Q: The target is UPF0235 protein CMI59_09585 from Parvibaculum: MRPPLPGDLPVRRAPDGVLVALKVTPKSGANRIEGLVGDGDGTRLRLRVTAAPEKGKANEAVMKLVAKAWGLPKSSLSIASGETAPLKMLLVRGDSAVLEEDIAAYIRGLS

The starting design is a 64-residue minibinder: QSEKIEKQLEKMNKEAIEEMRKKDPKAADEYEKMMNKFAKKHTGFFKQNRKMREFYEEWKRKAQ

Here is the predicted structure of the unmutated complex.
């Protein structure tokens, strides 16, 4: 039996889309969206990118990876916070209710 | 990574395909053809999921 996703998904509505809480590991062996991780503070979507963290390279790799996986224009994505940190907030522009549902469906399929 | 996305979608669609195959094998074949076509085009998750759900919901509506 598969329980429904918890109410603490790493997604929050914003005026112009949604914010997705990420945990990004740079200099990894692959570009990969892995799944949910938590540490008692909250839930984040774990990503690994091969790019180095310096000069925004990891951020560009993150946005490219997500855009390709979800089928979104890269221009609809931006790093809203954590530009230089592994804990980042990704802004995804669009209809927030539609995006929240799409992201929930994606995450459900990761497990 | 694209192989993982394909496996992810297959897992999520399994229940729909099983239901359709029992009641309407031709609809199930069409559903699988759509799924395979999206995989070959490397269609992103959001568009593919929306299209597959639209097909399934329309099929269910017609089957009542």
């Amino acid at each position: 039996m598969r329980p429904p996703l918890p109410g603490d998904l790493p997604v929050r509505r914003a005026p112009d889309g949604v914010l997705v809480a990420l945990k990004v590991t740079p200099k990894s062996g692959a570009n990969r969206i892995e799944g949910l991780v938590g540490d008692g503070d909250g839930t984040r979507l774990r990503l690994r990118v091969t790019a180095a963290p310096e000069k925004g390279k990891a951020n560009e790799a993150v946005m490219k990876l997500v855009a390709k996986a979800w089928g979104l224009p890269k221009s609809s994505l931006s790093i809203a916070s954590g530009e230089t940190a592994p804990l980042k907030m990704l802004l995804v522009r669009g209809d927030s209710a539609v995006l929240e549902e799409d992201i929930a469906a994606y995450i459900r399929g990761l497990s | 990574q694209s192989e993982k996305i394909e496996k992810q979608l297959e897992k999520m669609n399994k229940e729909a395909i099983e239901e359709m195959r029992k009641k309407d094998p031709k609809a199930a074949d069409e559903y699988e053809k759509m799924m395979n076509k999206f995989a070959k085009k490397h269609t992103g998750f959001f568009k593919q999921n929306r299209k597959m759900r639209e097909f399934y919901e329309e099929w269910k509506r017609k089957a009542q």

Where do they meet?

A: Mainly on the target's helical stretches Lys68 to Trp70 and Val98 to Leu110, with neighbouring loop residues. The binder's first helix lies against the target's C-terminal end, while its third brings Phe45, Phe46 and Arg50 to the surface around Trp70 and Asp102. All structures and outcomes here are computed rather than measured, with each change judged by its modelled interface.

Q: What does N49M do to the starting design?

A: It is predicted to be severely damaging. The binder's Asn49 only grazes the target's Ala105, yet with methionine there is no reliable pose. So faint a contact does not explain the loss.

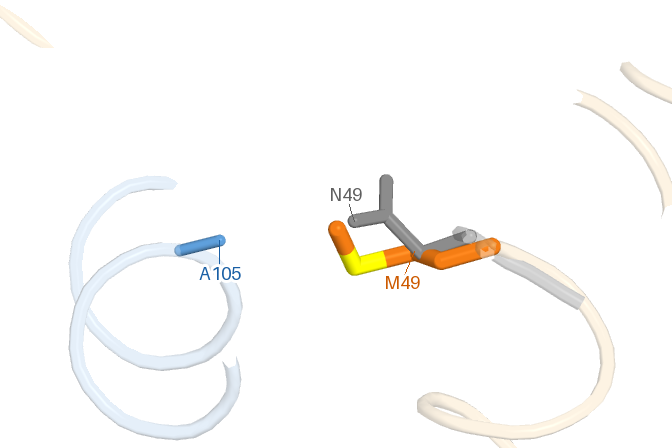
N49M beside the target's Ala105, with the old side chain gray, the new one orange and target residues blue. In every panel, a dashed line is a polar contact in that particular model; the text goes by what most predictions agree on, which may be fewer bonds.

Q: What about M12T, G44R and F45Y together?

A: Heavy damage is predicted, with no dependable placement of the binder. Its Met12 originally rests on the target's Ala105, and Gly44 brushes Lys68 to Gly71. Phe45 packs against Ala105 and Tyr106 and shares a backbone hydrogen bond with Ala69. Crowding or added polarity could be responsible, but no single change can be blamed.

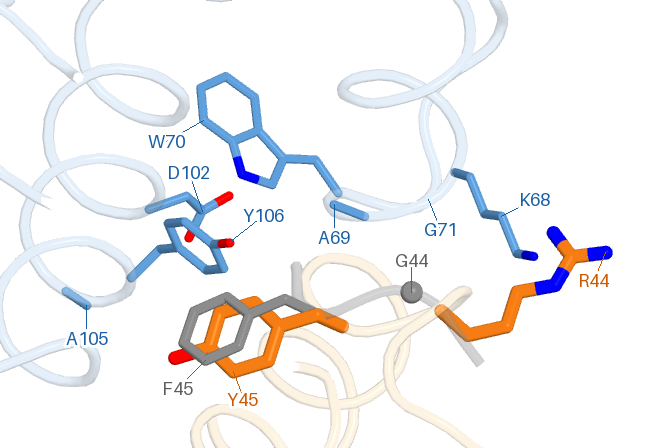
F45Y and G44R with the target's Lys68 to Gly71, Asp102, Ala105 and Tyr106.

Q: How does F46M fare?

A: This mutant is predicted to be very damaging. The binder's Phe46 sits among the target's Trp70, Leu72, Leu99, Asp102 and Ile103, and its backbone hydrogen-bonds to Trp70. Methionine gives no convincing complex. It is also hydrophobic, but perhaps too slender and flexible for this patch.

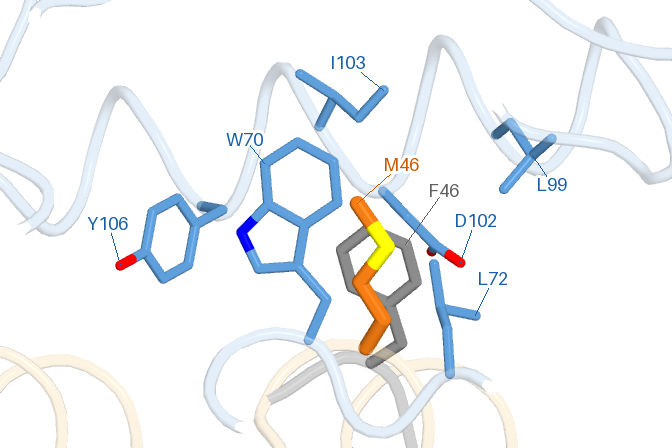
F46M among the target's Trp70, Leu72, Leu99, Asp102, Ile103 and Tyr106.

Q: And Q8Y, in the first helix?

A: The change is predicted to be advantageous, and this mutant becomes the current lead. The binder's Gln8 hydrogen-bonds to the backbone of the target's Tyr106 and packs on Tyr106, Gly109 and Leu110. Tyr8 instead lies on Gly109, where the lack of a side chain may suit a flat ring.

The pose also shifts. The binder's Lys4 now packs on Leu110 and hydrogen-bonds to its backbone, and Ile5 reaches Tyr106, while Lys11 loses its backbone hydrogen bond to the target's Ser111. The benefit may come from this reseating of the helix.

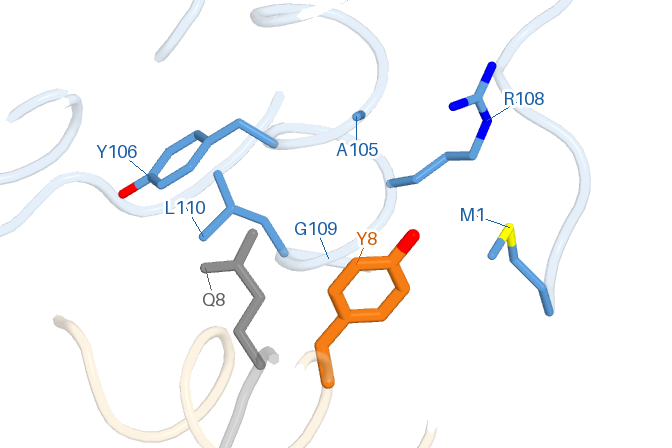
Q8Y with the target's Ala105, Tyr106, Arg108, Gly109 and Leu110.

Q: What does N49M do with Tyr8 present?

A: Against the current lead, it is predicted to be damaging. Met49, like the asparagine, merely skims the target's Ala105. Elsewhere, the binder's Ile5 gains a backbone hydrogen bond with Gly109, Tyr8 meets Ala105, and Thr43 meets Lys68. But Lys4 loses its hydrogen bond to Leu110, and Ile5 leaves Tyr106 and Leu110, which may outweigh those gains.

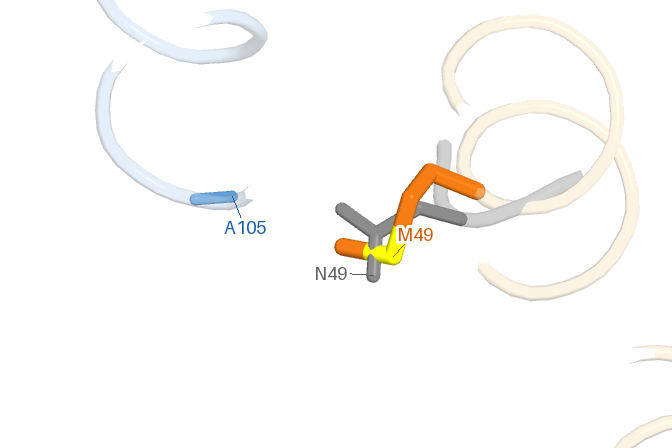
N49M next to the target's Ala105.

Q: Suppose the lead takes K4A, M12A and N49V?

A: The combination is predicted to be highly damaging, leaving no credible pose. Alanine cannot reproduce the reach of the binder's Lys4 to the target's Leu110. Met12 has no stable target contact in the lead, and Asn49 only brushes Ala105. Losing the lysine is a plausible cause, though these changes cannot be separated.

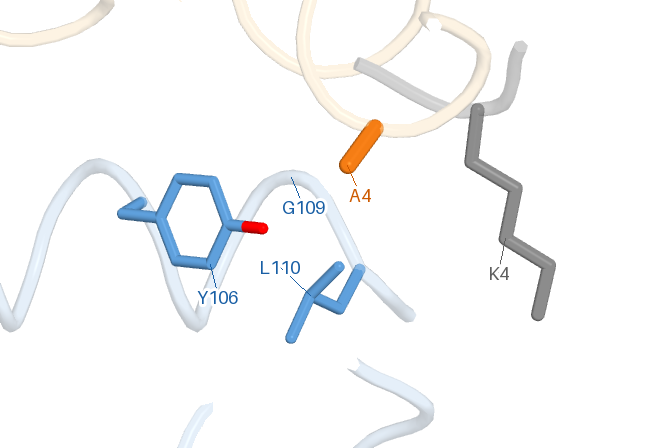
K4A near the target's Tyr106, Gly109 and Leu110.

Q: What happens with R50M?

A: That is predicted to be severely damaging. The binder's Arg50 forms a salt bridge with the target's Asp102, and the mutant has no trustworthy pose. Methionine keeps a long side chain but drops the charge, suggesting that the acid needs its positive partner.

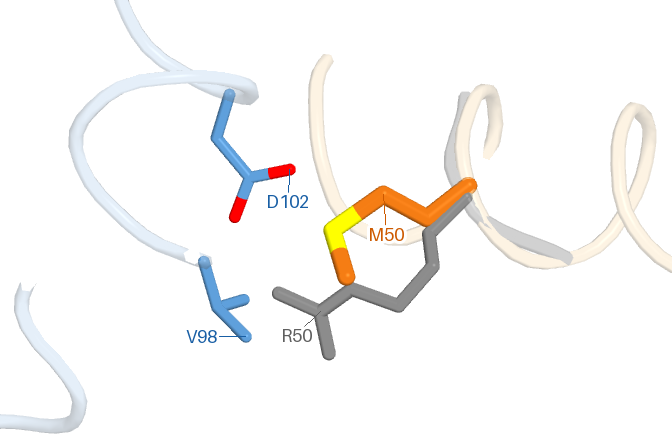
R50M laid onto the earlier design's pose, with the target's Val98 and Asp102.

Q: How about Q1E, K4D and K11L?

A: Together they are predicted to be strongly damaging. Glu1 loses the contact that the binder's Gln1 makes with the target's Arg32. Asp4 only grazes Gly109 and Ser111, giving up lysine's hold on Leu110, and position 11 has no lasting contact either way. The binder's Thr43 gains packing on Lys68, and Gly44 gains backbone hydrogen bonds with Lys68 and Ala69, but these apparently do not compensate. No one change is isolated.

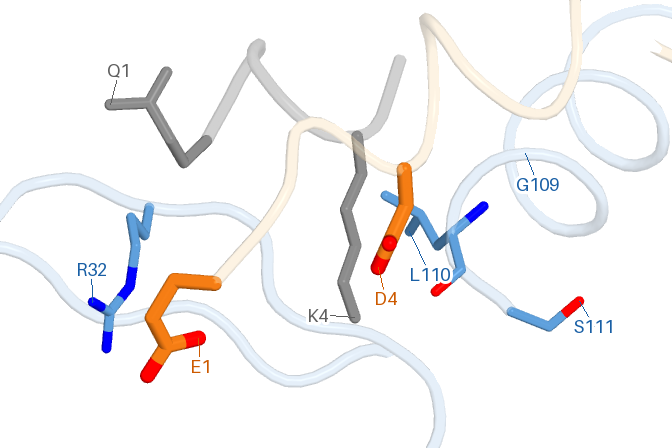
K4D and Q1E with the target's Arg32, Gly109, Leu110 and Ser111.

Q: What is the effect of F45M alone?

A: It is predicted to be very damaging. The binder's Phe45 covers the target's Ala105 and Tyr106 while its backbone bonds to Ala69, and methionine yields no reliable complex. A broad, rigid, nonpolar ring probably fits here better than a flexible chain.

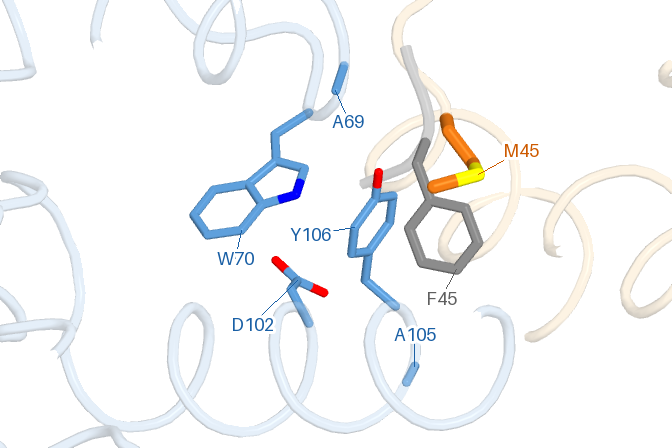
F45M laid onto the earlier design's pose, with the target's Ala69, Trp70, Asp102, Ala105 and Tyr106.

Q: And F46I?

A: This one is predicted to be advantageous and becomes the current lead, retaining Tyr8. The binder's Ile46 keeps phenylalanine's backbone hydrogen bond to the target's Trp70 and its packing on Trp70, Leu72 and Asp102, but loses Leu99 and Ile103. The binder's neighbouring Lys47 gains a backbone hydrogen bond with Trp70 and packs on Gly71. A compact, branched side chain may let the helix settle closer while staying firmer than methionine.

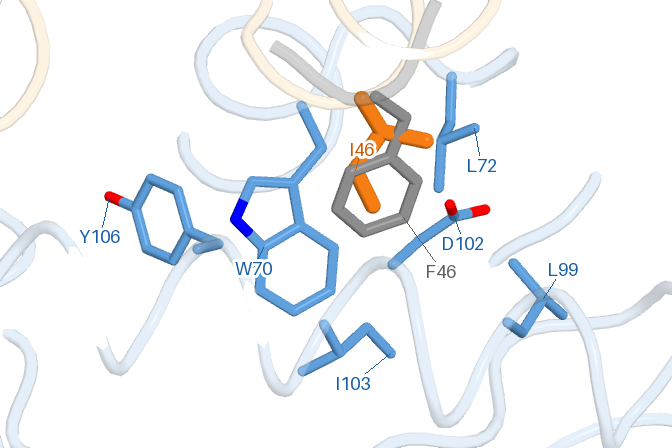
F46I among the target's Trp70, Leu72, Leu99, Asp102, Ile103 and Tyr106.

Q: What follows from I46N?

A: Severe damage is predicted. The binder's Ile46 nestles against the target's Trp70, Leu72 and Asp102, whereas asparagine gives no dependable pose. The two are similar in size, so the likely problem is a polar amide in a largely greasy patch.

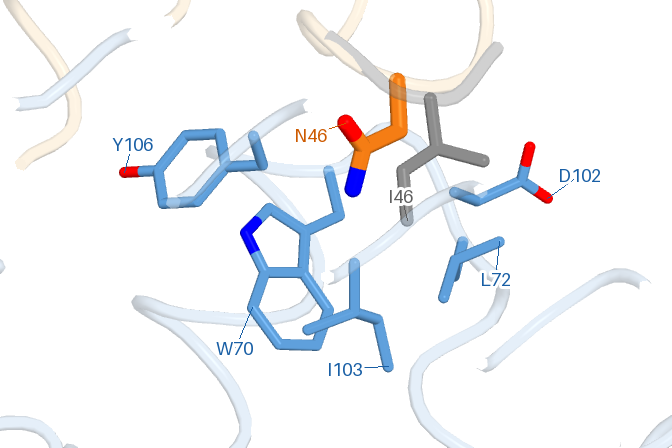
I46N laid onto the earlier design's pose, with the target's Trp70, Leu72, Asp102, Ile103 and Tyr106.

Q: What does E58K do?

A: It is predicted to be tolerated, with little difference, so the lead stands. Neither glutamate nor lysine at this spot in the binder's third helix steadily touches the target, which may be why reversing the charge matters so little.

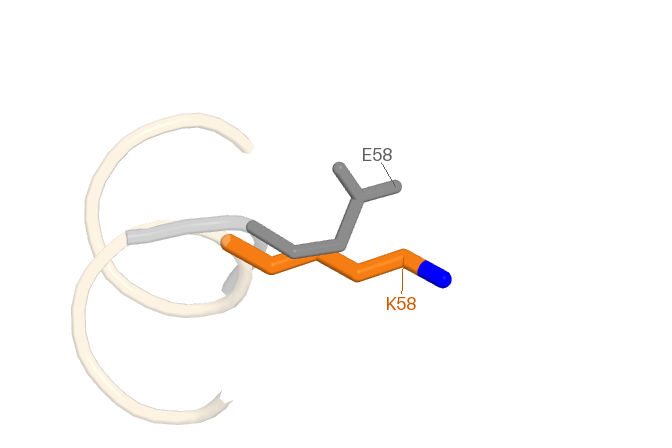
E58K, with no target residue close enough to draw.

Q: How do I5A, T43I and N49M do together?

A: The trio is predicted to be advantageous and joins Tyr8 and Ile46 in the current lead. The binder's Ile5 packs on the target's Tyr106, Gly109 and Leu110. The smaller Ala5 keeps Tyr106 and makes a backbone hydrogen bond with Gly109, perhaps by allowing a closer approach. In the binder's loop, Ile43 lightly touches Gly71, where threonine has no steady contact. Met49 now packs on Asp102 and Ala105, which asparagine only grazes or misses.

No single change can take the credit. Since N49M alone is damaging in both earlier backgrounds, its effect may depend on the surrounding residues.

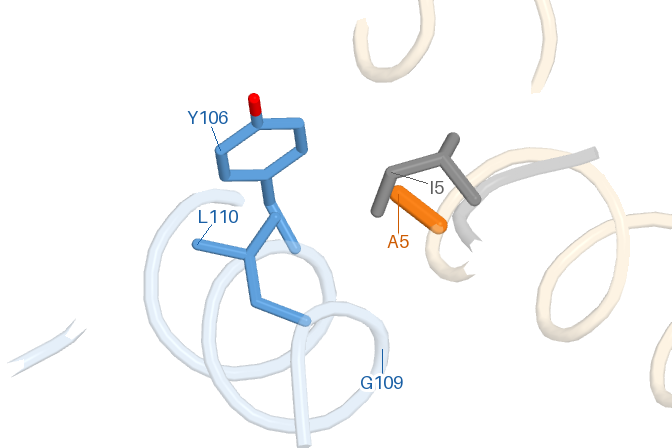
I5A with the target's Tyr106, Gly109 and Leu110.

Q: And A63L?

A: The change is predicted to be tolerated, performing about like the lead, and is not kept. Near the binder's C-terminus, neither alanine nor the larger leucine makes lasting contact with the target.

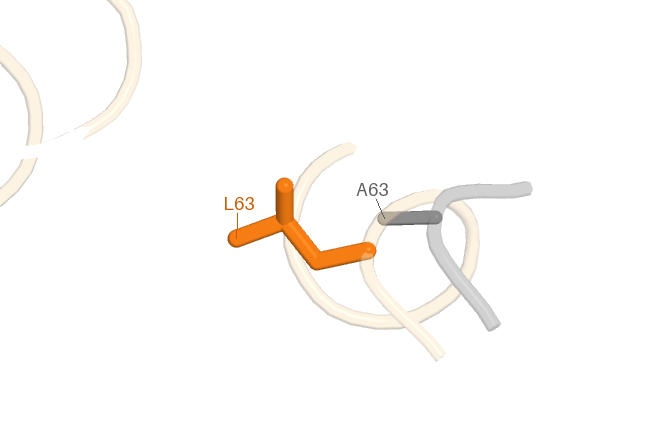
A63L, with no target residue near enough to show.

Q: What does R50M do in this background?

A: It is predicted to be heavily damaging here too. Removing the salt bridge from the binder's Arg50 to the target's Asp102 again leaves no convincing pose, so the added packing nearby seems no substitute for the charge pair.

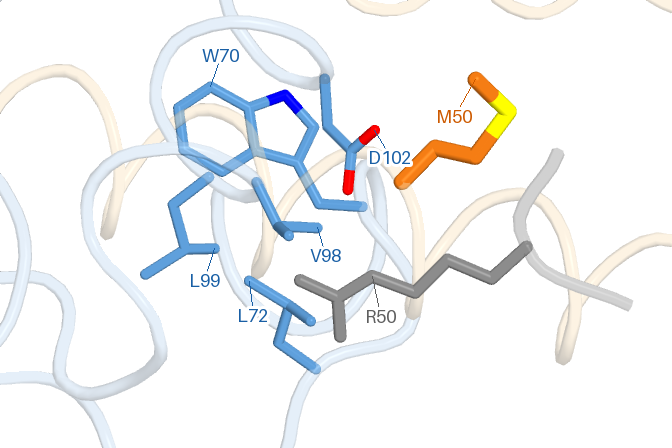
R50M laid onto the earlier design's pose, with the target's Trp70, Leu72, Val98, Leu99 and Asp102.

Q: What about M34L?

A: This swap is predicted to be tolerated, with no real gain, and the lead is unchanged. Methionine and leucine are both hydrophobic, and neither steadily contacts the target from this position in the binder's second helix.

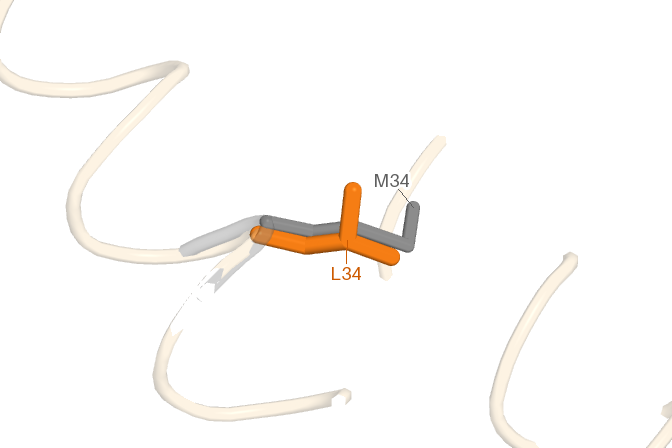
M34L, with no target residue within drawing range.

Q: Which design comes out best?

A: The one carrying I5A, Q8Y, T43I, F46I and N49M. It is predicted to be far better than the start, with a confidently modelled interface: QSEKAEKYLEKMNKEAIEEMRKKDPKAADEYEKMMNKFAKKHIGFIKQMRKMREFYEEWKRKAQ

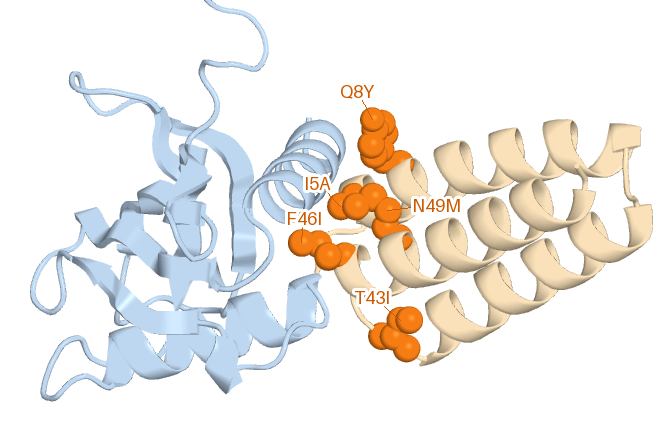
The final complex, with the target pale blue, the binder pale orange and side chains that differ from the start as orange spheres.

Q: So what does this target want from a binder?

A: The predictions favor a third helix with phenylalanine at 45 over the target's Ala105 and Tyr106, a firm hydrophobic residue at 46, preferably isoleucine, against Trp70 and Leu72, and arginine at 50 paired with Asp102. Backbone hydrogen bonds to Ala69 and Trp70 accompany this packing. In the final design, the binder's Arg53 also pairs with Asp102, though it is never varied.

In the first helix, they favor tyrosine at 8, ending up against the target's Arg108 and Gly109, and more tentatively lysine at 4 against Leu110. Ala5, Ile43 and Met49 are supported only as a set. The changes to avoid are methionine at 45, 46 or 50, asparagine at 46, and N49M on its own, while the swaps at 34, 58 and 63, away from the interface, make little predicted difference.